Q: The target is a GIY-YIG nuclease family protein from the Bacteroidota/Chlorobiota group: MQKYFVYILQSDRGRHYIGQTSDLERRITEHNTPHNGFTGTTEKWEIQDYIEMPNRHEAMVLEHHLKKLKNWRKALKYLKELKMKK

The starting binder is a nanobody, numbered sequentially along its chain: QVQLQESGGGLVQAGGSLRLSCTASGRISPLYAMGWFRQAPGKDREFVAAISWSGTRTDNAGSVKGRFTISRDNAKNTVYLQMNSLKPEDTAVYYCAAIRGFSNRGVGDVVYWGQGTQVTVSS

Here is the predicted structure of the unmutated complex.
Amino acid sequence: MQKYFVYILQSDRGRHYIGQTSDLERRITEHNTPHNGFTGTTEKWEIQDYIEMPNRHEAMVLEHHLKKLKNWRKALKYLKELKMKK
Amino acid sequence: QVQLQESGGGLVQAGGSLRLSCTASGRISPLYAMGWFRQAPGKDREFVAAISWSGTRTDNAGSVKGRFTISRDNAKNTVYLQMNSLKPEDTAVYYCAAIRGFSNRGVGDVVYWGQGTQVTVSS
């Protein structure tokens, strides 16, 4: 069964990233691999929290909601509270 | 399936030191922080310390700050807890834990537990 995740990262430069993916381990590896473009070259990214979602649509909806908060601390709090309701 | 094996527990005099080790039997996903929890007799299991996947960030419970240091050696698949200036109230079973993300500190956030190692601090 395919899994979907919504996640929050923090870098060693203090930056934050919110995303969704069906393969969280590969995605975090991509964030930490120097490439031209997407992820910057020397920044180290760490998982702060994540949640498994039942399908891609719900993962995309949650990702969008978290990004609209425009505040990573609120996003982390929202994820924590969502996990506690389960 | 990952198995966590603690070692290094034992009996020590107050003021003394111990170093706990936790070795994983398989690959620990970069999704997990690693940490230590403890459970004293008659009390709930509580967070002690955590270290991020890369090892660049650490956090300690207030009761052990300045006395306990968590570290890791990814080449050996091992996490350490250096416990200095031990007090009788540190007496507990210590559990190694894989925690879903570095920001989490609750027992409900633990994905894998070790079997525990007893630490006893005598007066």
């Amino acid at each position: 069964m395919q899994k979907y995740f919504v996640y929050i990262l923090q870098s060693d430069r203090g930056r934050h990233y919110i995303g969704q993916t069906s393969d969280l381990e590969r995605r975090i590896t991509e964030h930490n691999t120097p490439h031209n473009g997407f992820t910057g070259t020397t920044e180290k990214w760490e998982i702060q929290d994540y949640i498994e979602m039942p399908n891609r649509h719900e993962a995309m909806v949650l990702e969008h909601h978290l990004k609209k908060l425009k505040n990573w601390r609120k996003a982390l709090k929202y994820l924590k509270e969502l996990k506690m309701k389960k | 399936q990952v198995q966590l094996q603690e070692s290094g527990g034992g009996l020590v005099q107050a003021g003394g030191s111990l170093r706990l080790s936790c070795t994983a039997s398989g690959r620990i996903s970069p999704l997990y922080a690693m940490g230590w929890f403890r459970q004293a007799p008659g009390k709930d299991r509580e967070f002690v310390a955590a270290i991020s996947w890369s090892g660049t960030r650490t956090d300690n419970a207030g009761s052990v700050k300045g006395r306990f240091t968590i570290s890791r050696d990814n080449a050996k698949n091992t996490v350490y807890l250096q416990m200095n200036s031990l007090k009788p109230e540190d007496t507990a079973v210590y559990y190694c834990a894989a925690i879903r993300g570095f920001s989490n500190r609750g027992v409900g956030d633990v994905v894998y537990w070790g079997q525990g190692t007893q630490v006893t601090v005598s007066s």

How does it sit?

A: CDR1 lies against the target helix bearing Leu24, Glu25 and Ile28. CDR2 hydrogen-bonds to target Glu46, and CDR3 follows the same strand from Ile47 to Tyr50. All structures and outcomes here are computed predictions, not measurements.

Q: The first trial changes binder Ser54 to Tyr and Ser103 to Val. What happens?

A: Predicted affinity increases greatly, and this becomes the reference. Tyr54 trades serine's side-chain bond to target Glu46 for packing against Asn32, Lys44 and Glu46. Val103 keeps the backbone pairing with target Gln48 and adds contact with Asp49 and Leu76. Burying more surface may help, though neither change is tested alone.

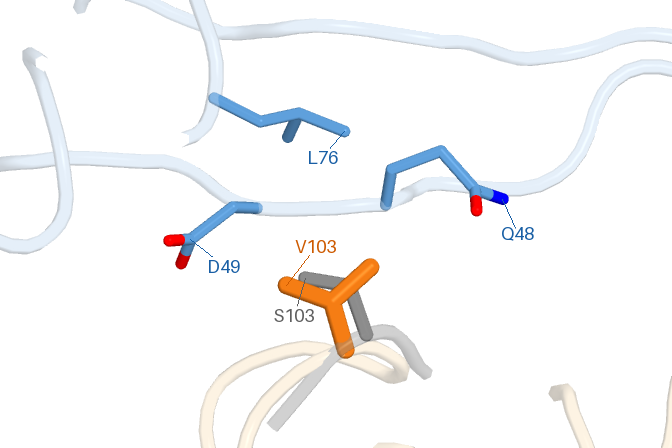
Ser103 to Val by target Gln48, Asp49 and Leu76, with the old side chain gray, the new orange and target residues blue. Each close-up shows one of several predicted models, with close polar atoms joined by dashes; the text follows the consensus of the predictions, so the two can differ.

Q: What about Thr56 to Asp with Phe102 to Gly?

A: Computed binding goes down sharply, with no reliable pose. Binder Thr56 hydrogen-bonds to target Glu46, which aspartate might repel. Glycine removes the CDR3 ring resting on target Gln48 and may loosen the loop.

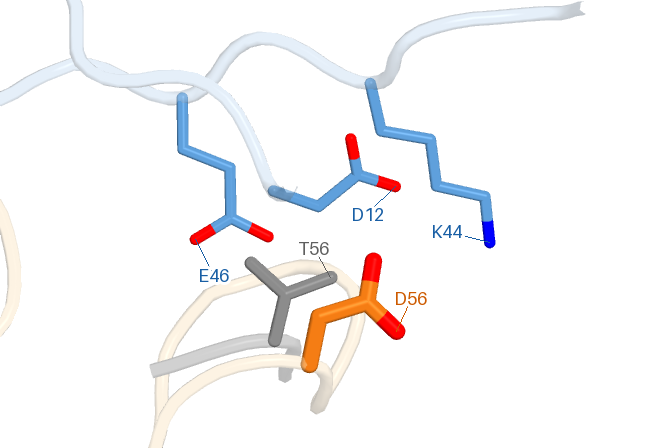
Thr56 to Asp near target Asp12, Lys44 and Glu46.

Q: And Arg27 to Asn with Arg57 to Asn?

A: The pair is far inferior by the score. Binder position 27 loses its salt bridge to target Glu25, while Asn57 still hydrogen-bonds to target Gln10 but packs less. The lost charge pair is a plausible cause.

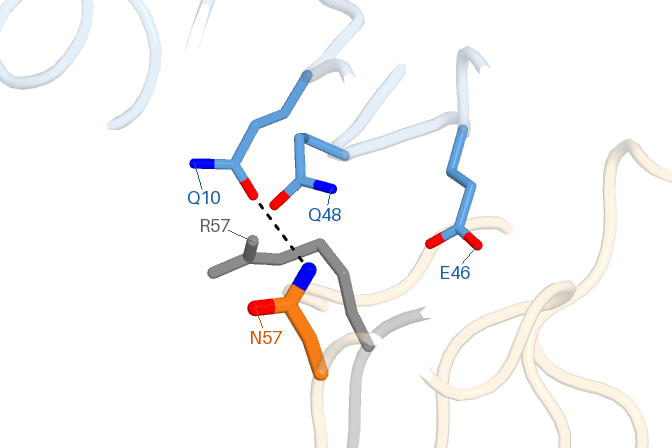
Arg57 to Asn near target Gln10, Glu46 and Gln48.

Q: How do Arg100 to Lys and Asn104 to Pro fare?

A: Predicted binding is greatly reduced. Lys100 still lies against target Tyr50, but proline cannot donate Asn104's hydrogen bond to target Asp49. Binder Val103 loses some packing, and binder Arg105 approaches the like-charged target Lys83, suggesting a displaced CDR3.

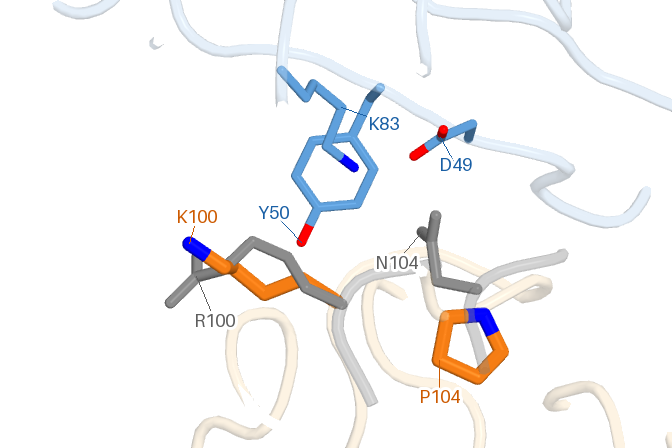
Arg100 to Lys and Asn104 to Pro near target Asp49, Tyr50 and Lys83.

Q: Suppose Tyr54 returns to Ser and Val103 to Ser, alongside Asn104 to Gly?

A: Predicted affinity decreases steeply. The serines hydrogen-bond to target Glu46 and Gln48, but packing on Asn32, Lys44 and Leu76 disappears, and Gly104 loses the bond to target Asp49. The new polar contacts apparently cannot compensate.

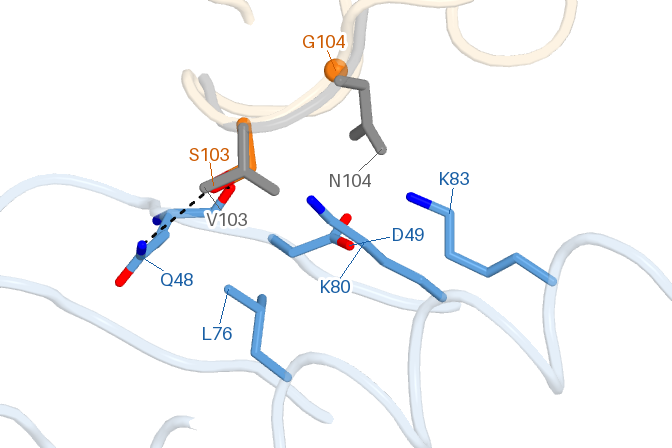
Val103 to Ser and Asn104 to Gly near target Gln48, Asp49 and Lys80.

Q: What follows from Gly55 to Tyr and Arg57 to Pro?

A: Computed binding drops a long way, and the placement becomes uncertain. Binder Gly55 offers its backbone to target Glu46, in a turn that may not tolerate bulk. Proline cannot reproduce Arg57's hydrogen bond to target Gln10.

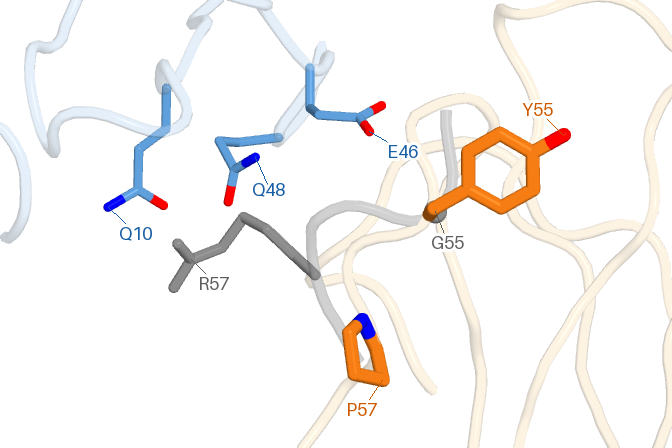
Gly55 to Tyr and Arg57 to Pro, overlaid on the earlier pose, near target Gln10 and Glu46.

Q: And Arg27 to Tyr with Phe102 to His?

A: Predicted binding is much reduced. Tyr27 replaces the salt bridge to target Glu25 with a neutral hydrogen bond. His102 shifts toward target Ile47, and binder positions 102 and 103 both lose their backbone pairing with Gln48, which may weaken CDR3's hold on the strand.

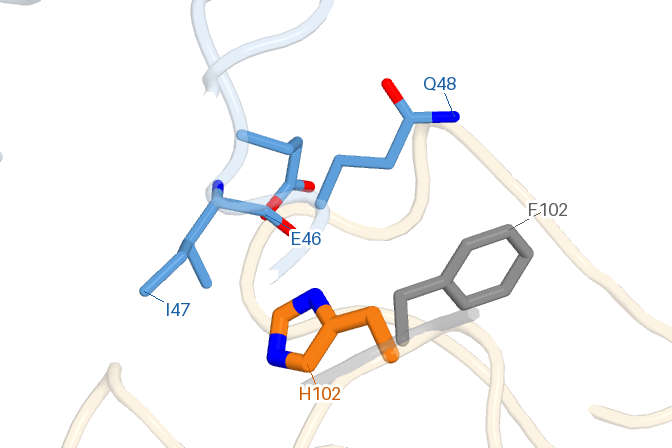
Phe102 to His near target Glu46, Ile47 and Gln48.

Q: What do Tyr32 to Phe and Gly101 to Asn do?

A: They prove far inferior by the score. Both original residues only graze the target around Tyr50, and neither replacement makes steady contact. Binder Arg100 loses Tyr50 and Phe102 loses its pairing with target Gln48, so these positions may support the loop's shape.

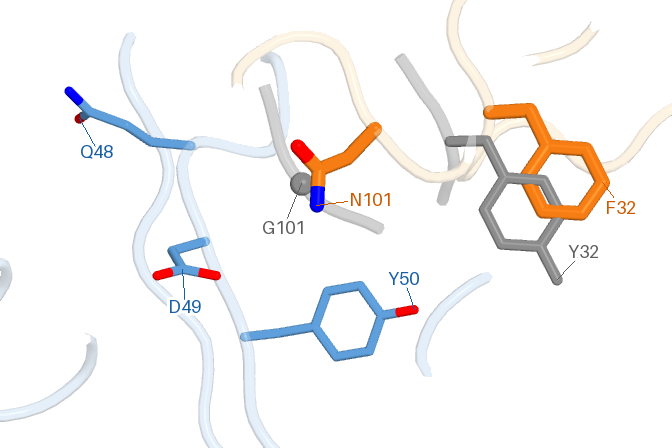
Tyr32 to Phe and Gly101 to Asn near target Gln48, Asp49 and Tyr50.

Q: How about Leu31 to Trp and Ser52 to Ala?

A: Predicted affinity falls heavily, and no dependable pose emerges. Tryptophan may be too large for Leu31's place against target Leu24 and Tyr50. Alanine also removes the CDR2 hydroxyl that bonds to target Glu46.

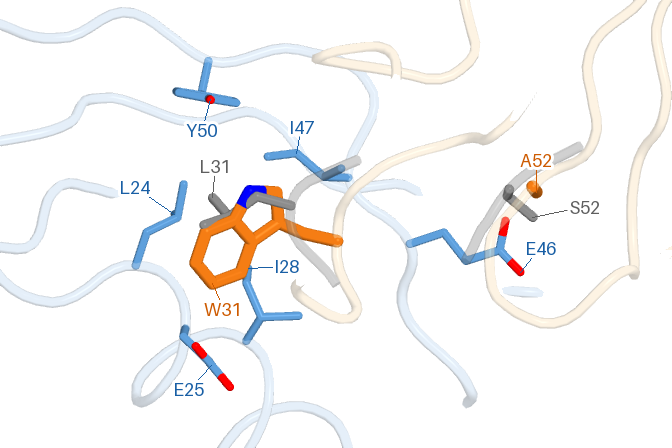
Leu31 to Trp and Ser52 to Ala near target Leu24, Glu46 and Tyr50.

Q: And Tyr54 to Asn with Thr56 to His?

A: Computed binding goes far down, leaving the pose unresolved. Asparagine probably covers less of target Asn32 and Lys44 than tyrosine does, and histidine may fit poorly where threonine bonds to target Glu46.

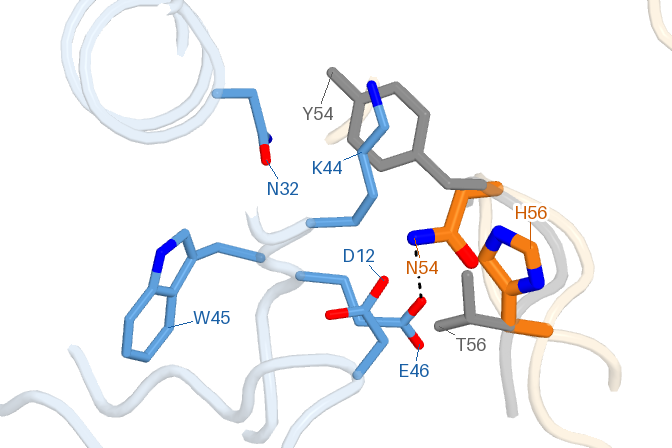
Tyr54 to Asn and Thr56 to His near target Asn32, Lys44 and Glu46.

Q: What about Leu31 to Val and Arg100 to Glu?

A: Predicted binding is improved, and both changes enter the reference. The shorter Val31 keeps target Leu24 and Tyr50 while adding Glu25 and Ile47, and binder Ser29 regains a hydrogen bond to Glu25, suggesting a snugger CDR1. Glu100 packs against Tyr50 as arginine does, so the contacts don't show what reversing the charge contributes.

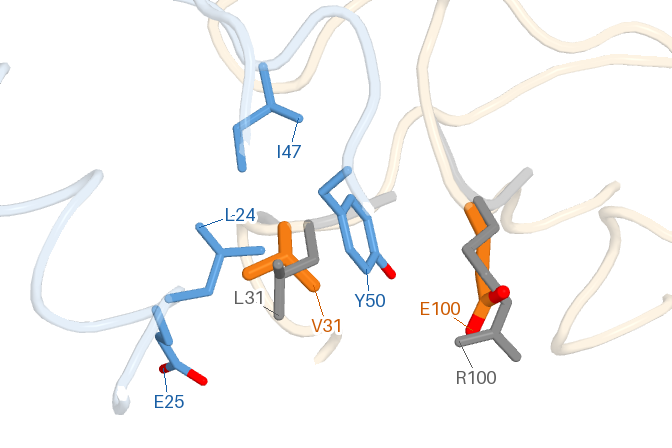
Leu31 to Val and Arg100 to Glu near target Leu24, Glu25, Ile47 and Tyr50.

Q: From there, what of Pro30 to Lys, Val31 to Leu and Glu100 to Phe?

A: Predicted affinity decreases markedly, without a trustworthy pose. Binder Pro30 rests on target Glu25 and Ile28, and flexible lysine may lose that fit. Leu31 is tolerated in earlier designs, so the other two changes look more suspect.

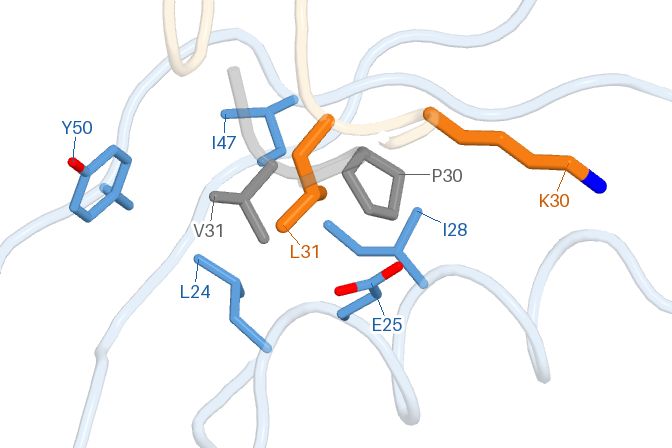
Pro30 to Lys and Val31 to Leu near target Leu24, Glu25 and Ile28.

Q: And Pro30 to Tyr with Glu100 to Tyr?

A: This is far inferior by the score and has no settled placement. It again pairs the loss of proline at the target helix with a ring beside target Tyr50, so either could be responsible.

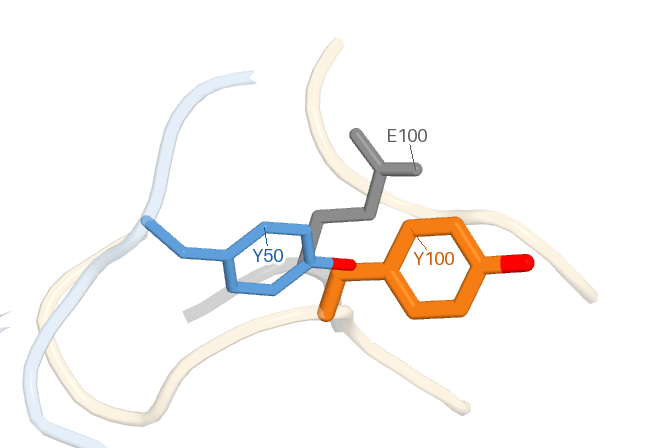
Glu100 to Tyr, overlaid on the earlier pose, beside target Tyr50.

Q: What comes of Ser52 to Phe and Tyr54 to Glu?

A: Computed binding goes down drastically, and no convincing pose forms. Phenylalanine may crowd target Glu46, while Glu54 would exchange a packed ring for a negative charge beside that same acid.

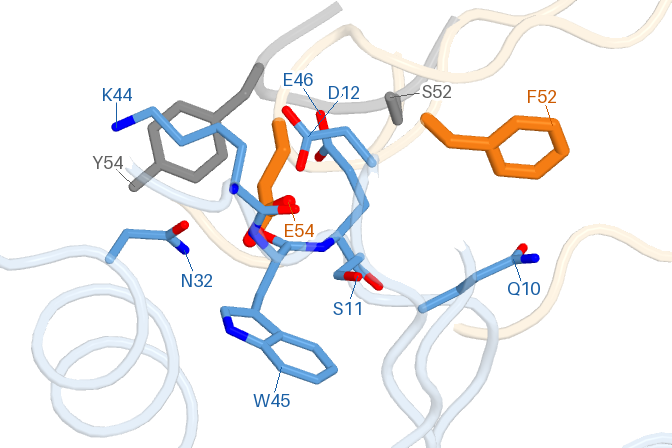
Ser52 to Phe and Tyr54 to Glu, overlaid on the earlier pose, near target Lys44 and Glu46.

Q: And Tyr54 to Ile with Arg57 to Lys?

A: Predicted binding is strongly reduced. Ile54 touches target Trp45 but loses Asn32. Lys57 gains a salt bridge to target Glu46 while giving up hydrogen bonds to Gln10 and Ser11. Binder Gly55 and Thr56 lose their backbone bonds to Glu46, which the new charge pair apparently cannot offset.

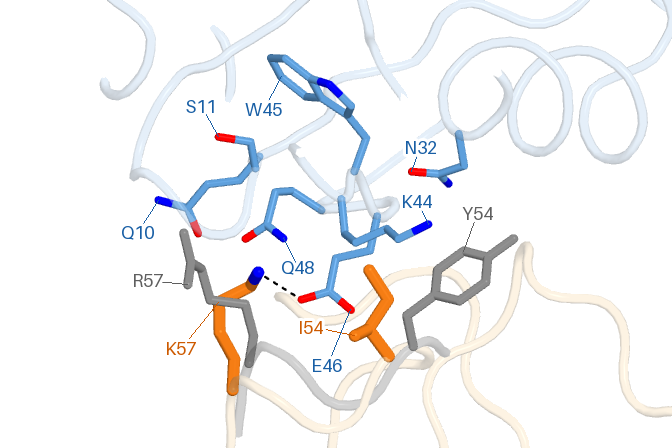
Tyr54 to Ile and Arg57 to Lys near target Gln10, Asn32, Trp45 and Glu46.

Q: How do Tyr54 to Arg, Thr56 to Leu and Glu100 to Asp compare?

A: Predicted affinity decreases substantially. Arg54 bonds to target Asn32 and Trp45 but sits near the positive Lys44. Leu56 loses threonine's bonds to target Glu46, and binder Trp53 loses its own. Asp100 swaps packing on target Tyr50 for a hydrogen bond. Repulsion and a looser hold on Glu46 are plausible causes.

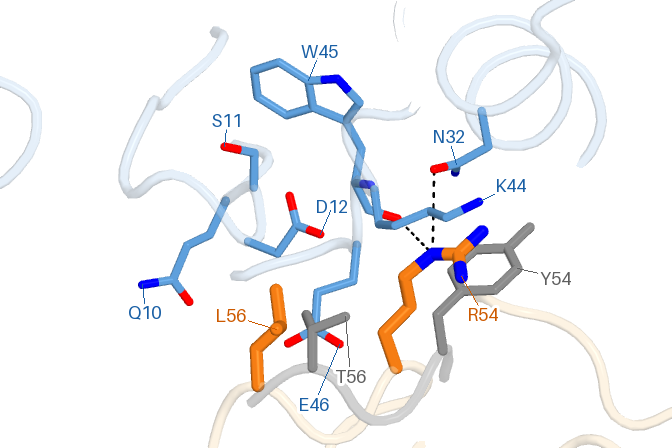
Tyr54 to Arg and Thr56 to Leu near target Asp12, Asn32, Lys44 and Glu46.

Q: What about Ser29 to His and Val103 to Ser?

A: Computed binding goes down by a wide margin. His29 still bonds to target Glu25, and Ser103 still pairs with target Gln48. Binder Val31 loses packing on Glu25, Phe102 on Gln48 and position 103 on Asp49, but these modest shifts don't clearly explain the drop.

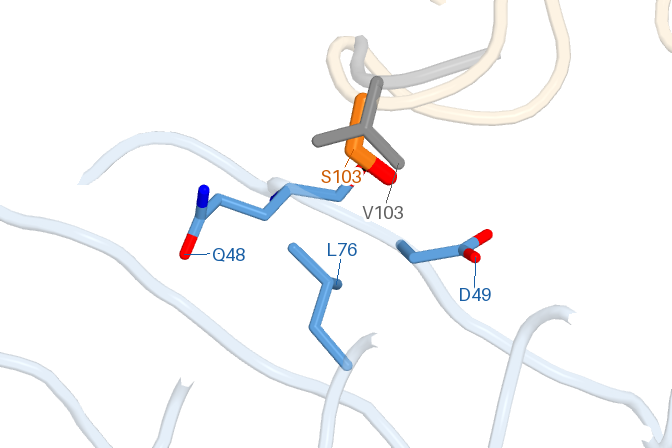
Val103 to Ser near target Gln48, Asp49 and Leu76.

Q: And Ser52 to Gly, Arg57 to Asn and Val103 to Ser?

A: Predicted affinity increases, and all three are kept. Gly52 almost leaves target Glu46, while Asn57 now hydrogen-bonds to both Glu46 and Gln10. Ser103 gives up target Leu76 but bonds to Lys80, and binder Phe102 gains contact with target Gln10, Glu46 and Ile47. Asn57 and Ser103 each appear in inferior variants too, so context seems to matter; glycine may make room for the rearrangement.

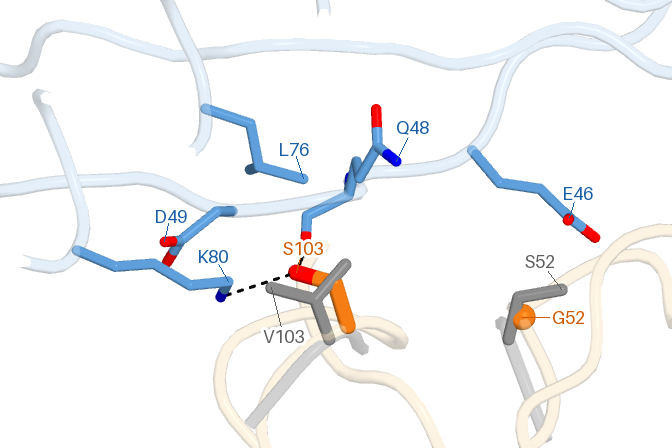
Ser52 to Gly and Val103 to Ser near target Glu46, Gln48 and Lys80.

Q: Which design is best overall?

A: This last one, with a confidently modelled interface and predicted binding far above the start. It carries Val31, Gly52, Tyr54, Asn57 and Glu100, with Ser103 restored: QVQLQESGGGLVQAGGSLRLSCTASGRISPVYAMGWFRQAPGKDREFVAAIGWYGTNTDNAGSVKGRFTISRDNAKNTVYLQMNSLKPEDTAVYYCAAIEGFSNRGVGDVVYWGQGTQVTVSS

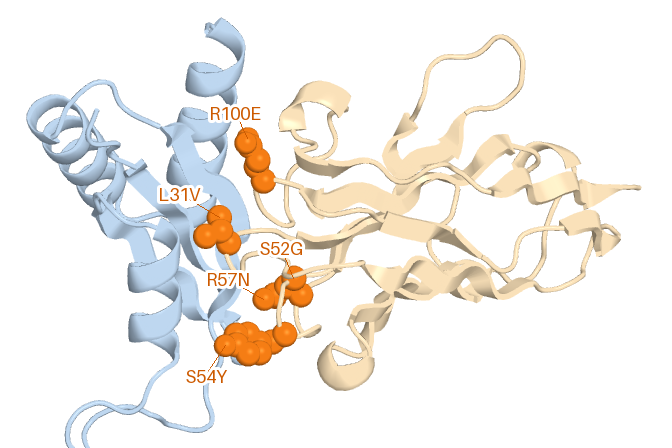
The final complex, target pale blue and binder pale orange, with side chains that differ from the start as orange spheres.

Q: What does this target want from a binder?

A: The predictions favor a hold along the target strand from Glu46 to Tyr50. Binder residues 53 to 57 surround Glu46 with backbone hydrogen bonds, with aromatic Tyr54 covering target Asn32 and Lys44, a small residue at 52, glycine at 55, and polar Thr56 and Asn57. In CDR3, they favor Glu100 against target Tyr50, a flexible Gly101, Phe102 and Ser103 pairing with the strand, and Asn104 bonding to target Asp49 and Lys80. At the helix, they favor positive Arg27 and small, polar Ser29 facing target Glu25, with compact, nonpolar Pro30 and Val31.

Since changes always come in groups, individual preferences remain inferences. The predictions disfavor bulky rings at binder positions 30, 31, 52, 55 and 100, proline at 57 or 104, like charges beside target Lys44 or Glu46, and changes that disturb the backbone bonds to the strand.